User: The target is a serine/threonine protein phosphatase from Arthrobacter.

Target sequence: MVTPLPAQNTFDHLRSSDGEHVGYINLTQDGRFVPFDLLHRQRAEPMDLDEAENLLDELGLRMFTEDWWLIRDGQQEKVLICEIRRDSISVARAMPGTIAKSVDLTETIDLPLPTDRLVQTGQSA

Starting nanobody, numbered sequentially: DVQLQESGGGLVQAGGSLRLSCAASGSISDFLITGWWRQAPGKEREFVARILNNGRTYLADSVKGRFTISIDSAENTLALQMNRLKPEDTAVYYCFAVLRIRYWGQGTQVTVSS

Folding the sequences together gives this model.
Amino acid sequence: MVTPLPAQNTFDHLRSSDGEHVGYINLTQDGRFVPFDLLHRQRAEPMDLDEAENLLDELGLRMFTEDWWLIRDGQQEKVLICEIRRDSISVARAMPGTIAKSVDLTETIDLPLPTDRLVQTGQSA
Amino acid sequence: DVQLQESGGGLVQAGGSLRLSCAASGSISDFLITGWWRQAPGKEREFVARILNNGRTYLADSVKGRFTISIDSAENTLALQMNRLKPEDTAVYYCFAVLRIRYWGQGTQVTVSS
Repeated sequence: MVTPLPAQNTFDHLRSSDGEHVGYINLTQDGRFVPFDLLHRQRAEPMDLDEAENLLDELGLRMFTEDWWLIRDGQQEKVLICEIRRDSISVARAMPGTIAKSVDLTETIDLPLPTDRLVQTGQSA
Repeated sequence: DVQLQESGGGLVQAGGSLRLSCAASGSISDFLITGWWRQAPGKEREFVARILNNGRTYLADSVKGRFTISIDSAENTLALQMNRLKPEDTAVYYCFAVLRIRYWGQGTQVTVSS
């Protein structure tokens, strides 16, 4: 089950080394911080600001270079991430025998964020 | 777009005090977090202090008991009162504010002579 980003007190986190948007941080009422990745997924329990920032900096964008699987009709189909927007993500089917970064853009699928239809290697629906 | 401008830096003898101010182009009371970082030559930047929109403050261990952070809503400024300054406090001090992203000021130099 996925939950949306909190609507209030959530801000973008830009990685300090290069300014890339690598996630979100929510300020809780008791003054702690909850890190969320670019797919709006909570990555840890509430923590200090520096810890949340470091977690997202280490996660960075490399999560999107890993294998991803789209859940469709109880089956998992390997996909590549094409584009990440604030409230949606575009994926495309990984073609057999093609180079990993090569995709057919005419077959992209847009999903709203958050979504439970995308899983990583070692996860199951 | 948020613009931040620091002031109040300068040269002070060890044991002295300085008060830094940060002016914001938007209402400072609307930010989730406002605060200060510093960077000494050849070192990584270092957290100094922050204040949250509920008034709760956090200070780095190295400055606890010596520095105080505050917001003056009437003047629309963030302030850092720095007491009992040490040569180790020498750095460029940057204010920051968080609304939808983190914004940075241009920095103000603080030099503490022994």

Reply: All structures and changes in binding discussed here are predictions, not measurements.

User: In the nanobody's CDR2, Y58 grazes target D30 and G31, while R100 in CDR3 forms a backbone-to-backbone hydrogen bond with target D12. Does Y58->Q/R100->N strengthen, weaken or preserve binding?

Reply: It strengthens it greatly, by this estimate, and becomes the best design so far. Q58 hydrogen-bonds to the backbone of target G31, and N100 keeps the bond to D12. Nanobody R56 now packs against target D30, while I101 leaves D12. Glutamine's amide may suit that exposed backbone better than a ring, though either mutation could be responsible.

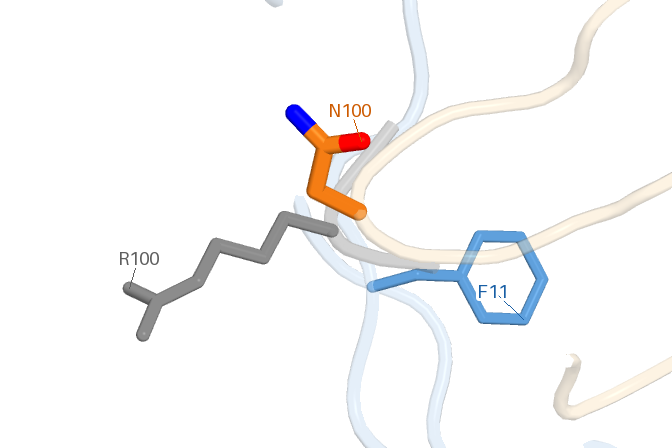
R100->N near target F11, with the old side chain gray, the new one orange and target residues blue. The close-ups each come from a single predicted structure, whose polar contacts are dashed; the text goes by what most predictions agree on, which may be fewer bonds.

User: L52 in CDR2 rests on target L27 and G31, and L99 in CDR3 brushes target F11. How does L52->K/L99->V fare against the best design so far?

Reply: Far worse in the prediction, with no reliable binding pose. A charged lysine against the target's hydrophobic L27 is a plausible cause, but L99->V may contribute.

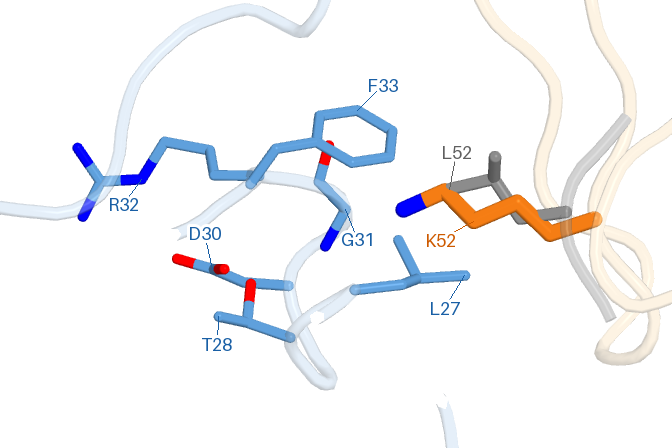
L52->K overlaid on the earlier pose, near target L27, G31 and F33.

User: L32 in CDR1 lies against target N9 and F11, and N53 in CDR2 hydrogen-bonds to N9. Would L32->F/N53->L outcompete the best design so far?

Reply: No, it would plausibly lose by a wide margin, and its placement is uncertain. Leucine cannot supply the side-chain hydrogen bond, and phenylalanine may crowd the space beside F11.

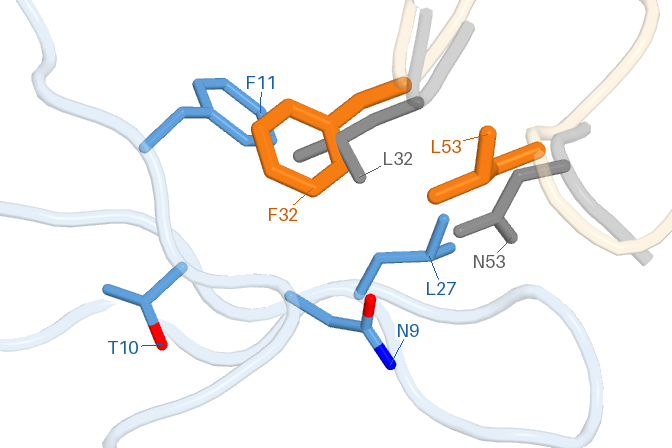
L32->F/N53->L near target N9, F11 and L27.

User: What is your estimate for L32->N/N100->D? L32 contacts target N9 and F11, and N100's backbone pairs with target D12.

Reply: Binding weakens sharply, by this estimate, and no dependable pose emerges. Asparagine gives up a hydrophobic contact with F11, and an aspartate near the target's D12 could be repelled.

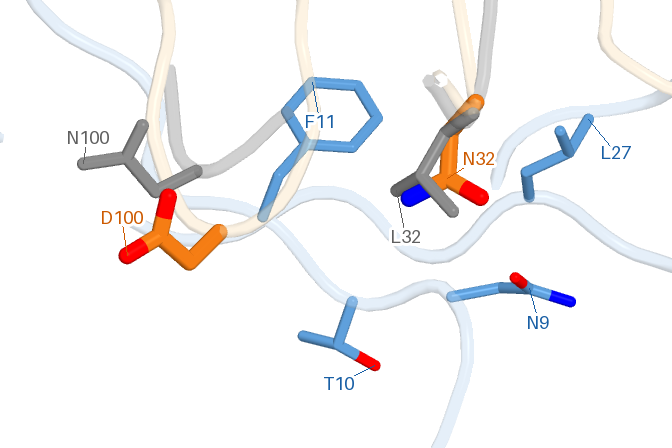
L32->N/N100->D near target N9, T10 and F11.

User: How does L32->F/L99->F compare, given that L32 sits against target N9 and F11, and L99 only skims F11?

Reply: It is predicted to fare much worse, without a convincing pose. The added rings may be too bulky around F11. L32->F recurs here, which casts suspicion on it without isolating it.

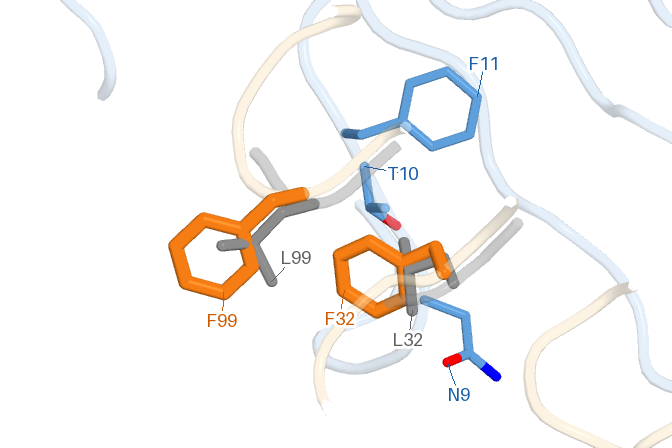
L32->F/L99->F near target N9, T10 and F11.

User: R50 in CDR2 lies on target F33 and forms a salt bridge with target D48. Would L32->Y/R50->Y, which also replaces the leucine touching target N9 and F11, beat the best design so far?

Reply: No, it would plausibly lose badly, and its position on the target is unresolved. Tyrosine at 50 lacks the charge to pair with D48, and position 32 again receives a ring that may not fit.

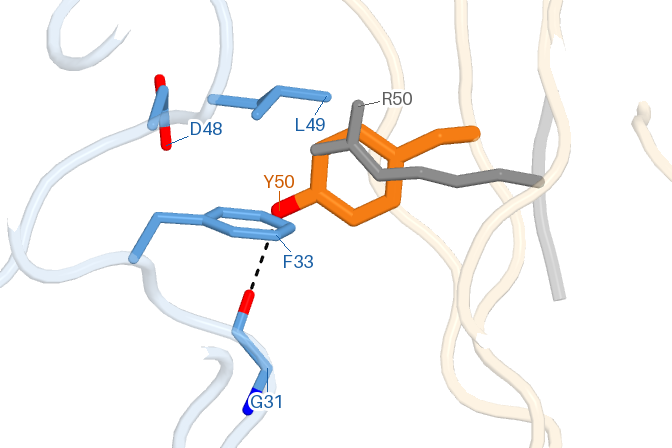
R50->Y near target F33, D48 and L49.

User: I101 in CDR3 now contacts target L14, and R50 meets target F33 and D48. What does R50->V/I101->A do to binding?

Reply: It weakens it greatly, by this estimate, leaving no trustworthy pose. Both side chains shrink, probably sacrificing the salt bridge and hydrophobic contact with F33 and L14.

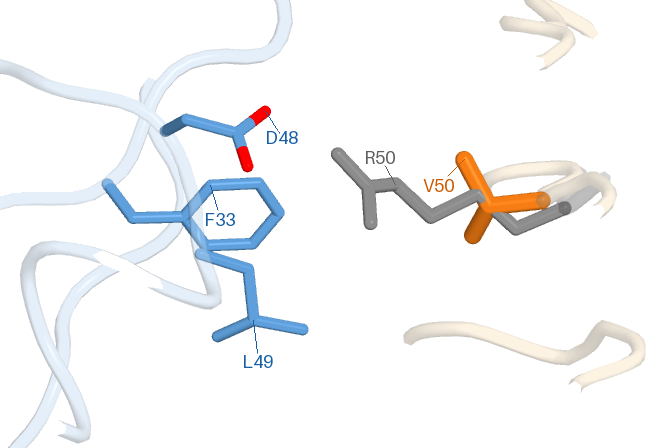
R50->V overlaid on the earlier pose, near target F33, D48 and L49.

User: R102 in CDR3 forms a salt bridge with target E53, I101 touches target L14, and L32 touches target N9 and F11. How does L32->F/I101->D/R102->Y fare?

Reply: Far worse, as modelled, with no clear binding arrangement. Besides repeating L32->F, it puts an acid beside hydrophobic L14 and removes the positive charge facing E53. Any of these could be costly.

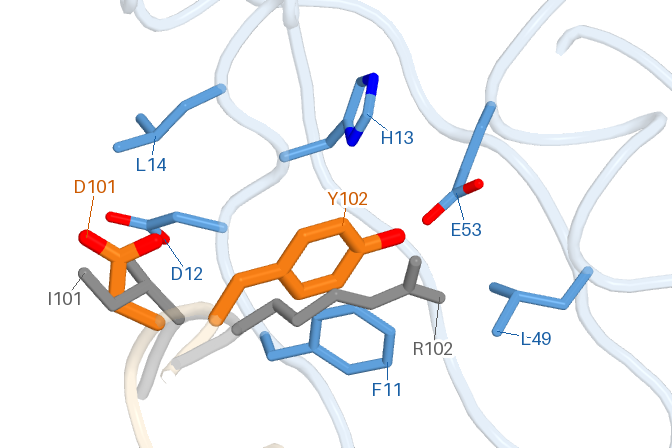
I101->D/R102->Y overlaid on the earlier pose, near target D12, L14 and E53.

User: S29 in CDR1 has no consistent target contact, while V98 in CDR3 presses against target F11. Would S29->F/V98->I outcompete the best design so far?

Reply: Plausibly not; they look evenly matched, so it is not carried forward. F29 also stays clear of the target. I98 keeps the contact with F11, but nanobody I33 loses its own, so the larger side chain may simply redistribute the packing.

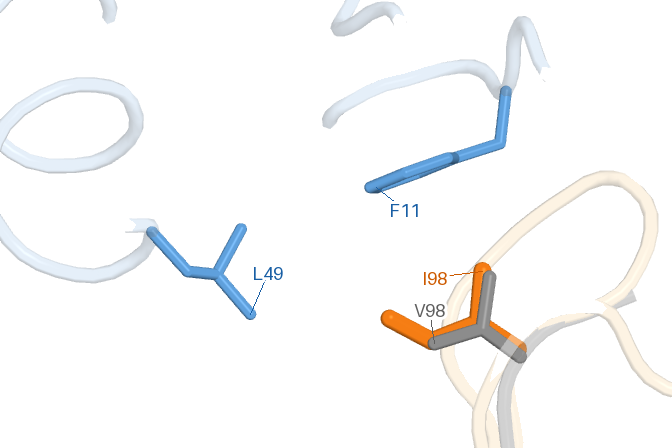
V98->I near target F11 and L49.

User: F31 in CDR1 makes no lasting contact, and R102 pairs with target E53. Does F31->L/R102->K strengthen, weaken or preserve binding?

Reply: It strengthens it, by this estimate, and becomes the best design so far. L31 remains off the interface and K102 keeps the salt bridge, so lysine appears to serve there as well. The contacts do not explain the gain.

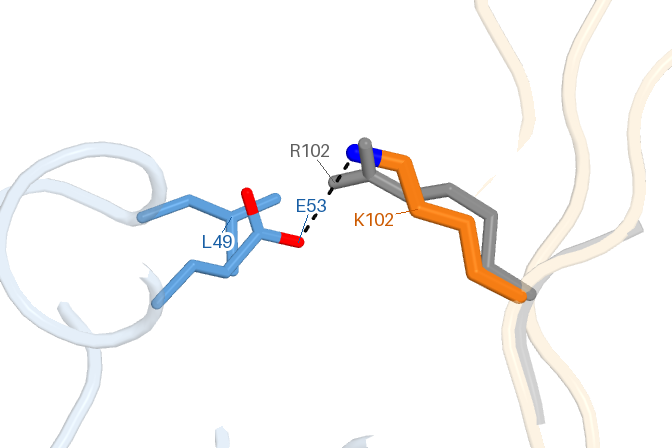
R102->K near target L49 and E53.

User: R56 in CDR2 leans on target D30, and Q58 hydrogen-bonds to the backbone of target G31. How does R56->V/Q58->Y fare?

Reply: Much worse in the prediction. V56 has no stable contact, and the restored Y58 only grazes D30 and G31. This fits the idea that glutamine's hydrogen bond matters, although losing a positive charge near D30 could also hurt.

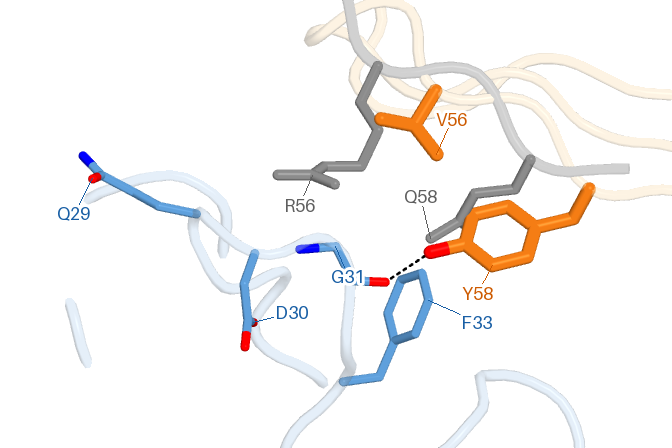
R56->V/Q58->Y near target Q29, D30 and G31.

User: L52 contacts target L27 and G31, V98 contacts target F11, and I101 contacts target L14. Would L52->I/V98->W/I101->V come out ahead?

Reply: No, it would plausibly fall far behind, with no credible pose. All these side chains remain hydrophobic, so shape is the likely problem. Tryptophan may be too large beside F11, though the subtler mutations could matter too.

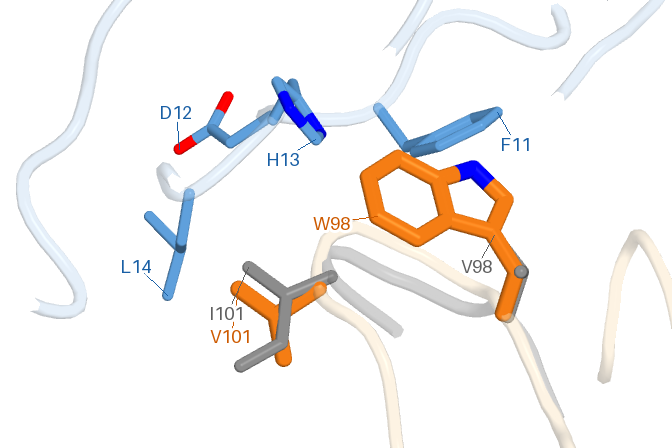
V98->W/I101->V overlaid on the earlier pose, near target F11, D12 and L14.

User: N53 hydrogen-bonds to target N9, and L99 lightly touches target F11. What is your estimate for N53->S/L99->I?

Reply: Binding is predicted to weaken. S53 only brushes target N9 and L27, while I99 remains marginal at F11. Serine is probably too short to keep the hydrogen bond.

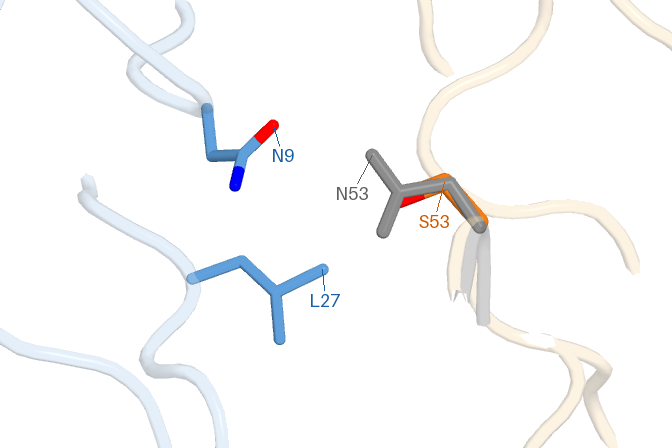
N53->S near target N9 and L27.

User: N54 in CDR2 hydrogen-bonds to the backbone of target Q29, and R56 rests against target D30. How does N54->T/R56->H compare?

Reply: It fares about equally, as computed, so the best design so far stands. T54 packs against target L27 and Q29, and H56 against D30 and G31. Nanobody L52 picks up target F33 as R50 leaves it. The new packing may offset the lost hydrogen bond.

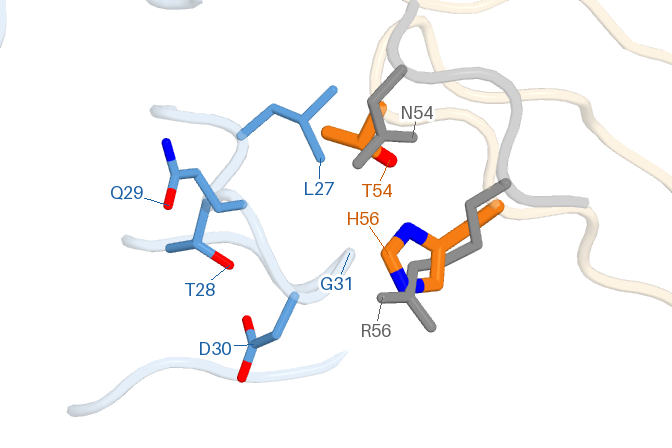
N54->T/R56->H near target L27, Q29, D30 and G31.

User: R50 touches target F33 and pairs with D48, while I101 lies against target L14. Would R50->Y/I101->L outcompete the best design so far?

Reply: No, it would plausibly lose. Y50 contacts target F33 and L49, and L101 keeps L14, but the salt bridge is gone. Nanobody L32 also loses target F11, and N53 and N54 lose their hydrogen bonds to target N9 and Q29. The extra packing apparently cannot compensate.

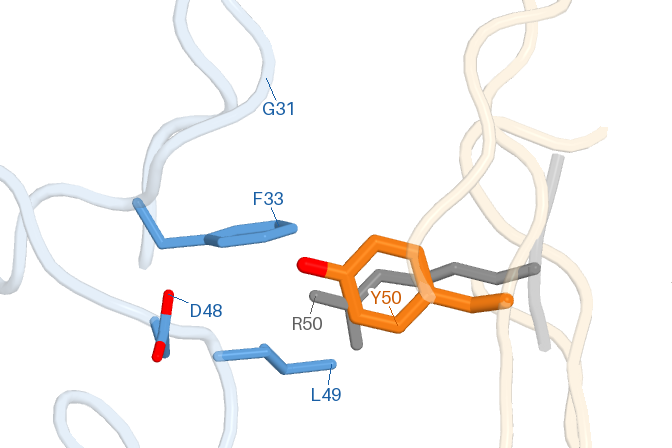
R50->Y near target G31, F33, D48 and L49.

User: What about R50->P/R56->L/L99->I? R50 engages target F33 and D48, R56 touches target D30, and L99 skims target F11.

Reply: Binding weakens severely, by this estimate, and no pose is well supported. Positive charges disappear near D48 and D30, and proline may distort the nanobody strand at position 50.

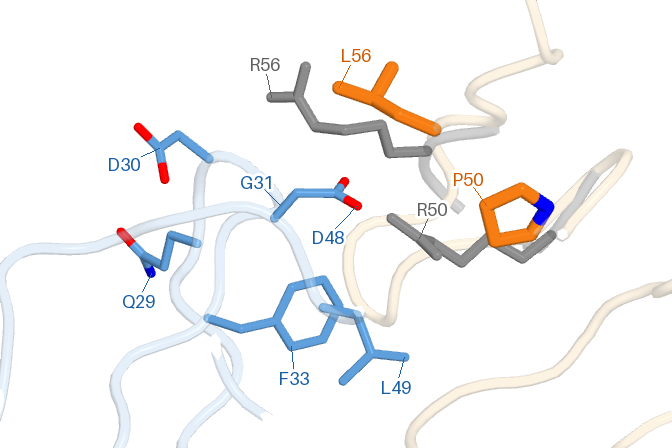
R50->P/R56->L overlaid on the earlier pose, near target D30, F33 and D48.

User: I33 in CDR1 contacts target F11 and F33, R56 contacts target D30, and V98 contacts F11. How does I33->V/R56->K/V98->I fare?

Reply: It is predicted to fare better and becomes the best design so far. V33 touches only target F33, I98 covers F11, and K56 has no persistent contact. Since V98->I gave no gain alongside S29->F, the smaller V33 may make room for it, but R56->K could also contribute.

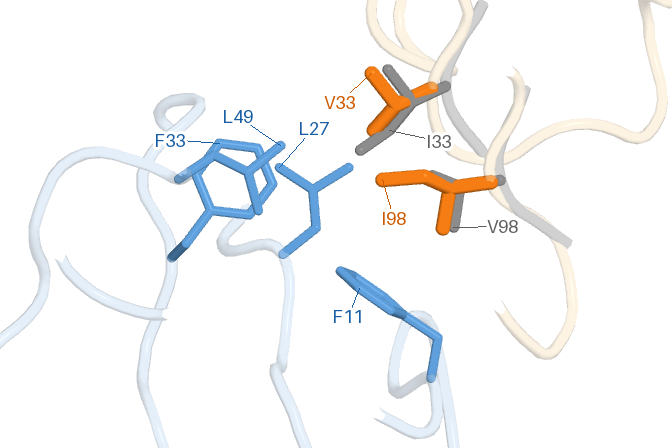
I33->V/V98->I near target F11, L27, F33 and L49.

User: N100's backbone bonds to target D12, and K102 pairs with target E53. Would N100->L/K102->R beat the best design so far?

Reply: No, it would plausibly lose by a lot. The backbone bond and salt bridge both survive, so the contacts leave the drop unexplained. Arginine at 102 was workable earlier, which points tentatively to leucine at 100.

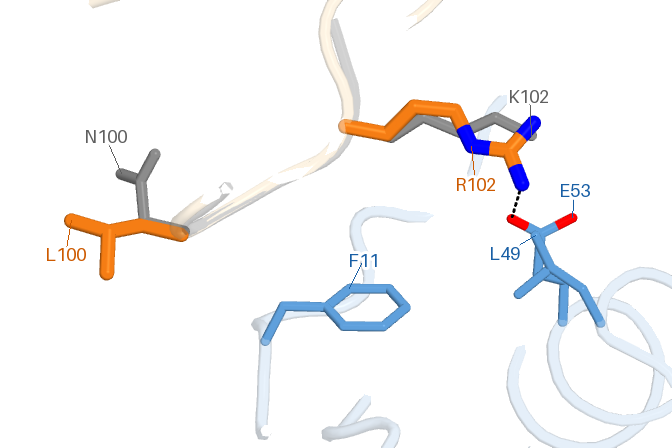
N100->L/K102->R near target F11, L49 and E53.

User: Which design is best overall?

Reply: The one carrying F31->L/I33->V/R56->K/Y58->Q/V98->I/R100->N/R102->K. It is predicted to bind far better than the starting nanobody, with moderate confidence in the modelled interface.

Final sequence: DVQLQESGGGLVQAGGSLRLSCAASGSISDLLVTGWWRQAPGKEREFVARILNNGKTQLADSVKGRFTISIDSAENTLALQMNRLKPEDTAVYYCFAILNIKYWGQGTQVTVSS

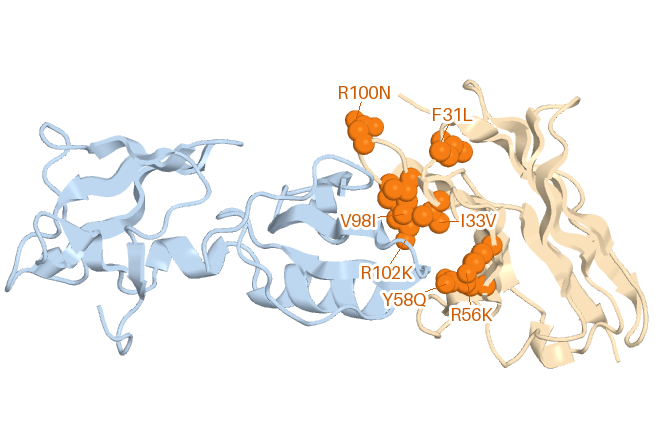
The final complex, with the target pale blue, the nanobody pale orange and side chains that differ from the start as orange spheres.

User: What does this target want from a binder?

Reply: The predictions favor modest aliphatic side chains on its hydrophobic surface: nanobody L32 and I98 on target F11, V33 on target F33, L52 on target L27, and I101 on target L14. They also favor positive charges facing its acids, with R50 at target D48 and K102 at target E53.

Amides suit the polar contacts: nanobody N53 for target N9, Q58 for the backbone of target G31, and N100 where the backbone pairs with target D12. Position 54 appears to accept asparagine or threonine, and 56 accepts arginine, lysine or histidine.

Because the mutations came in groups, individual blame is uncertain. Still, the predictions argue against large rings at nanobody positions 32, 98 and 99, charges at 52 and 101, aspartate or leucine at 100, and giving up R50 or N53.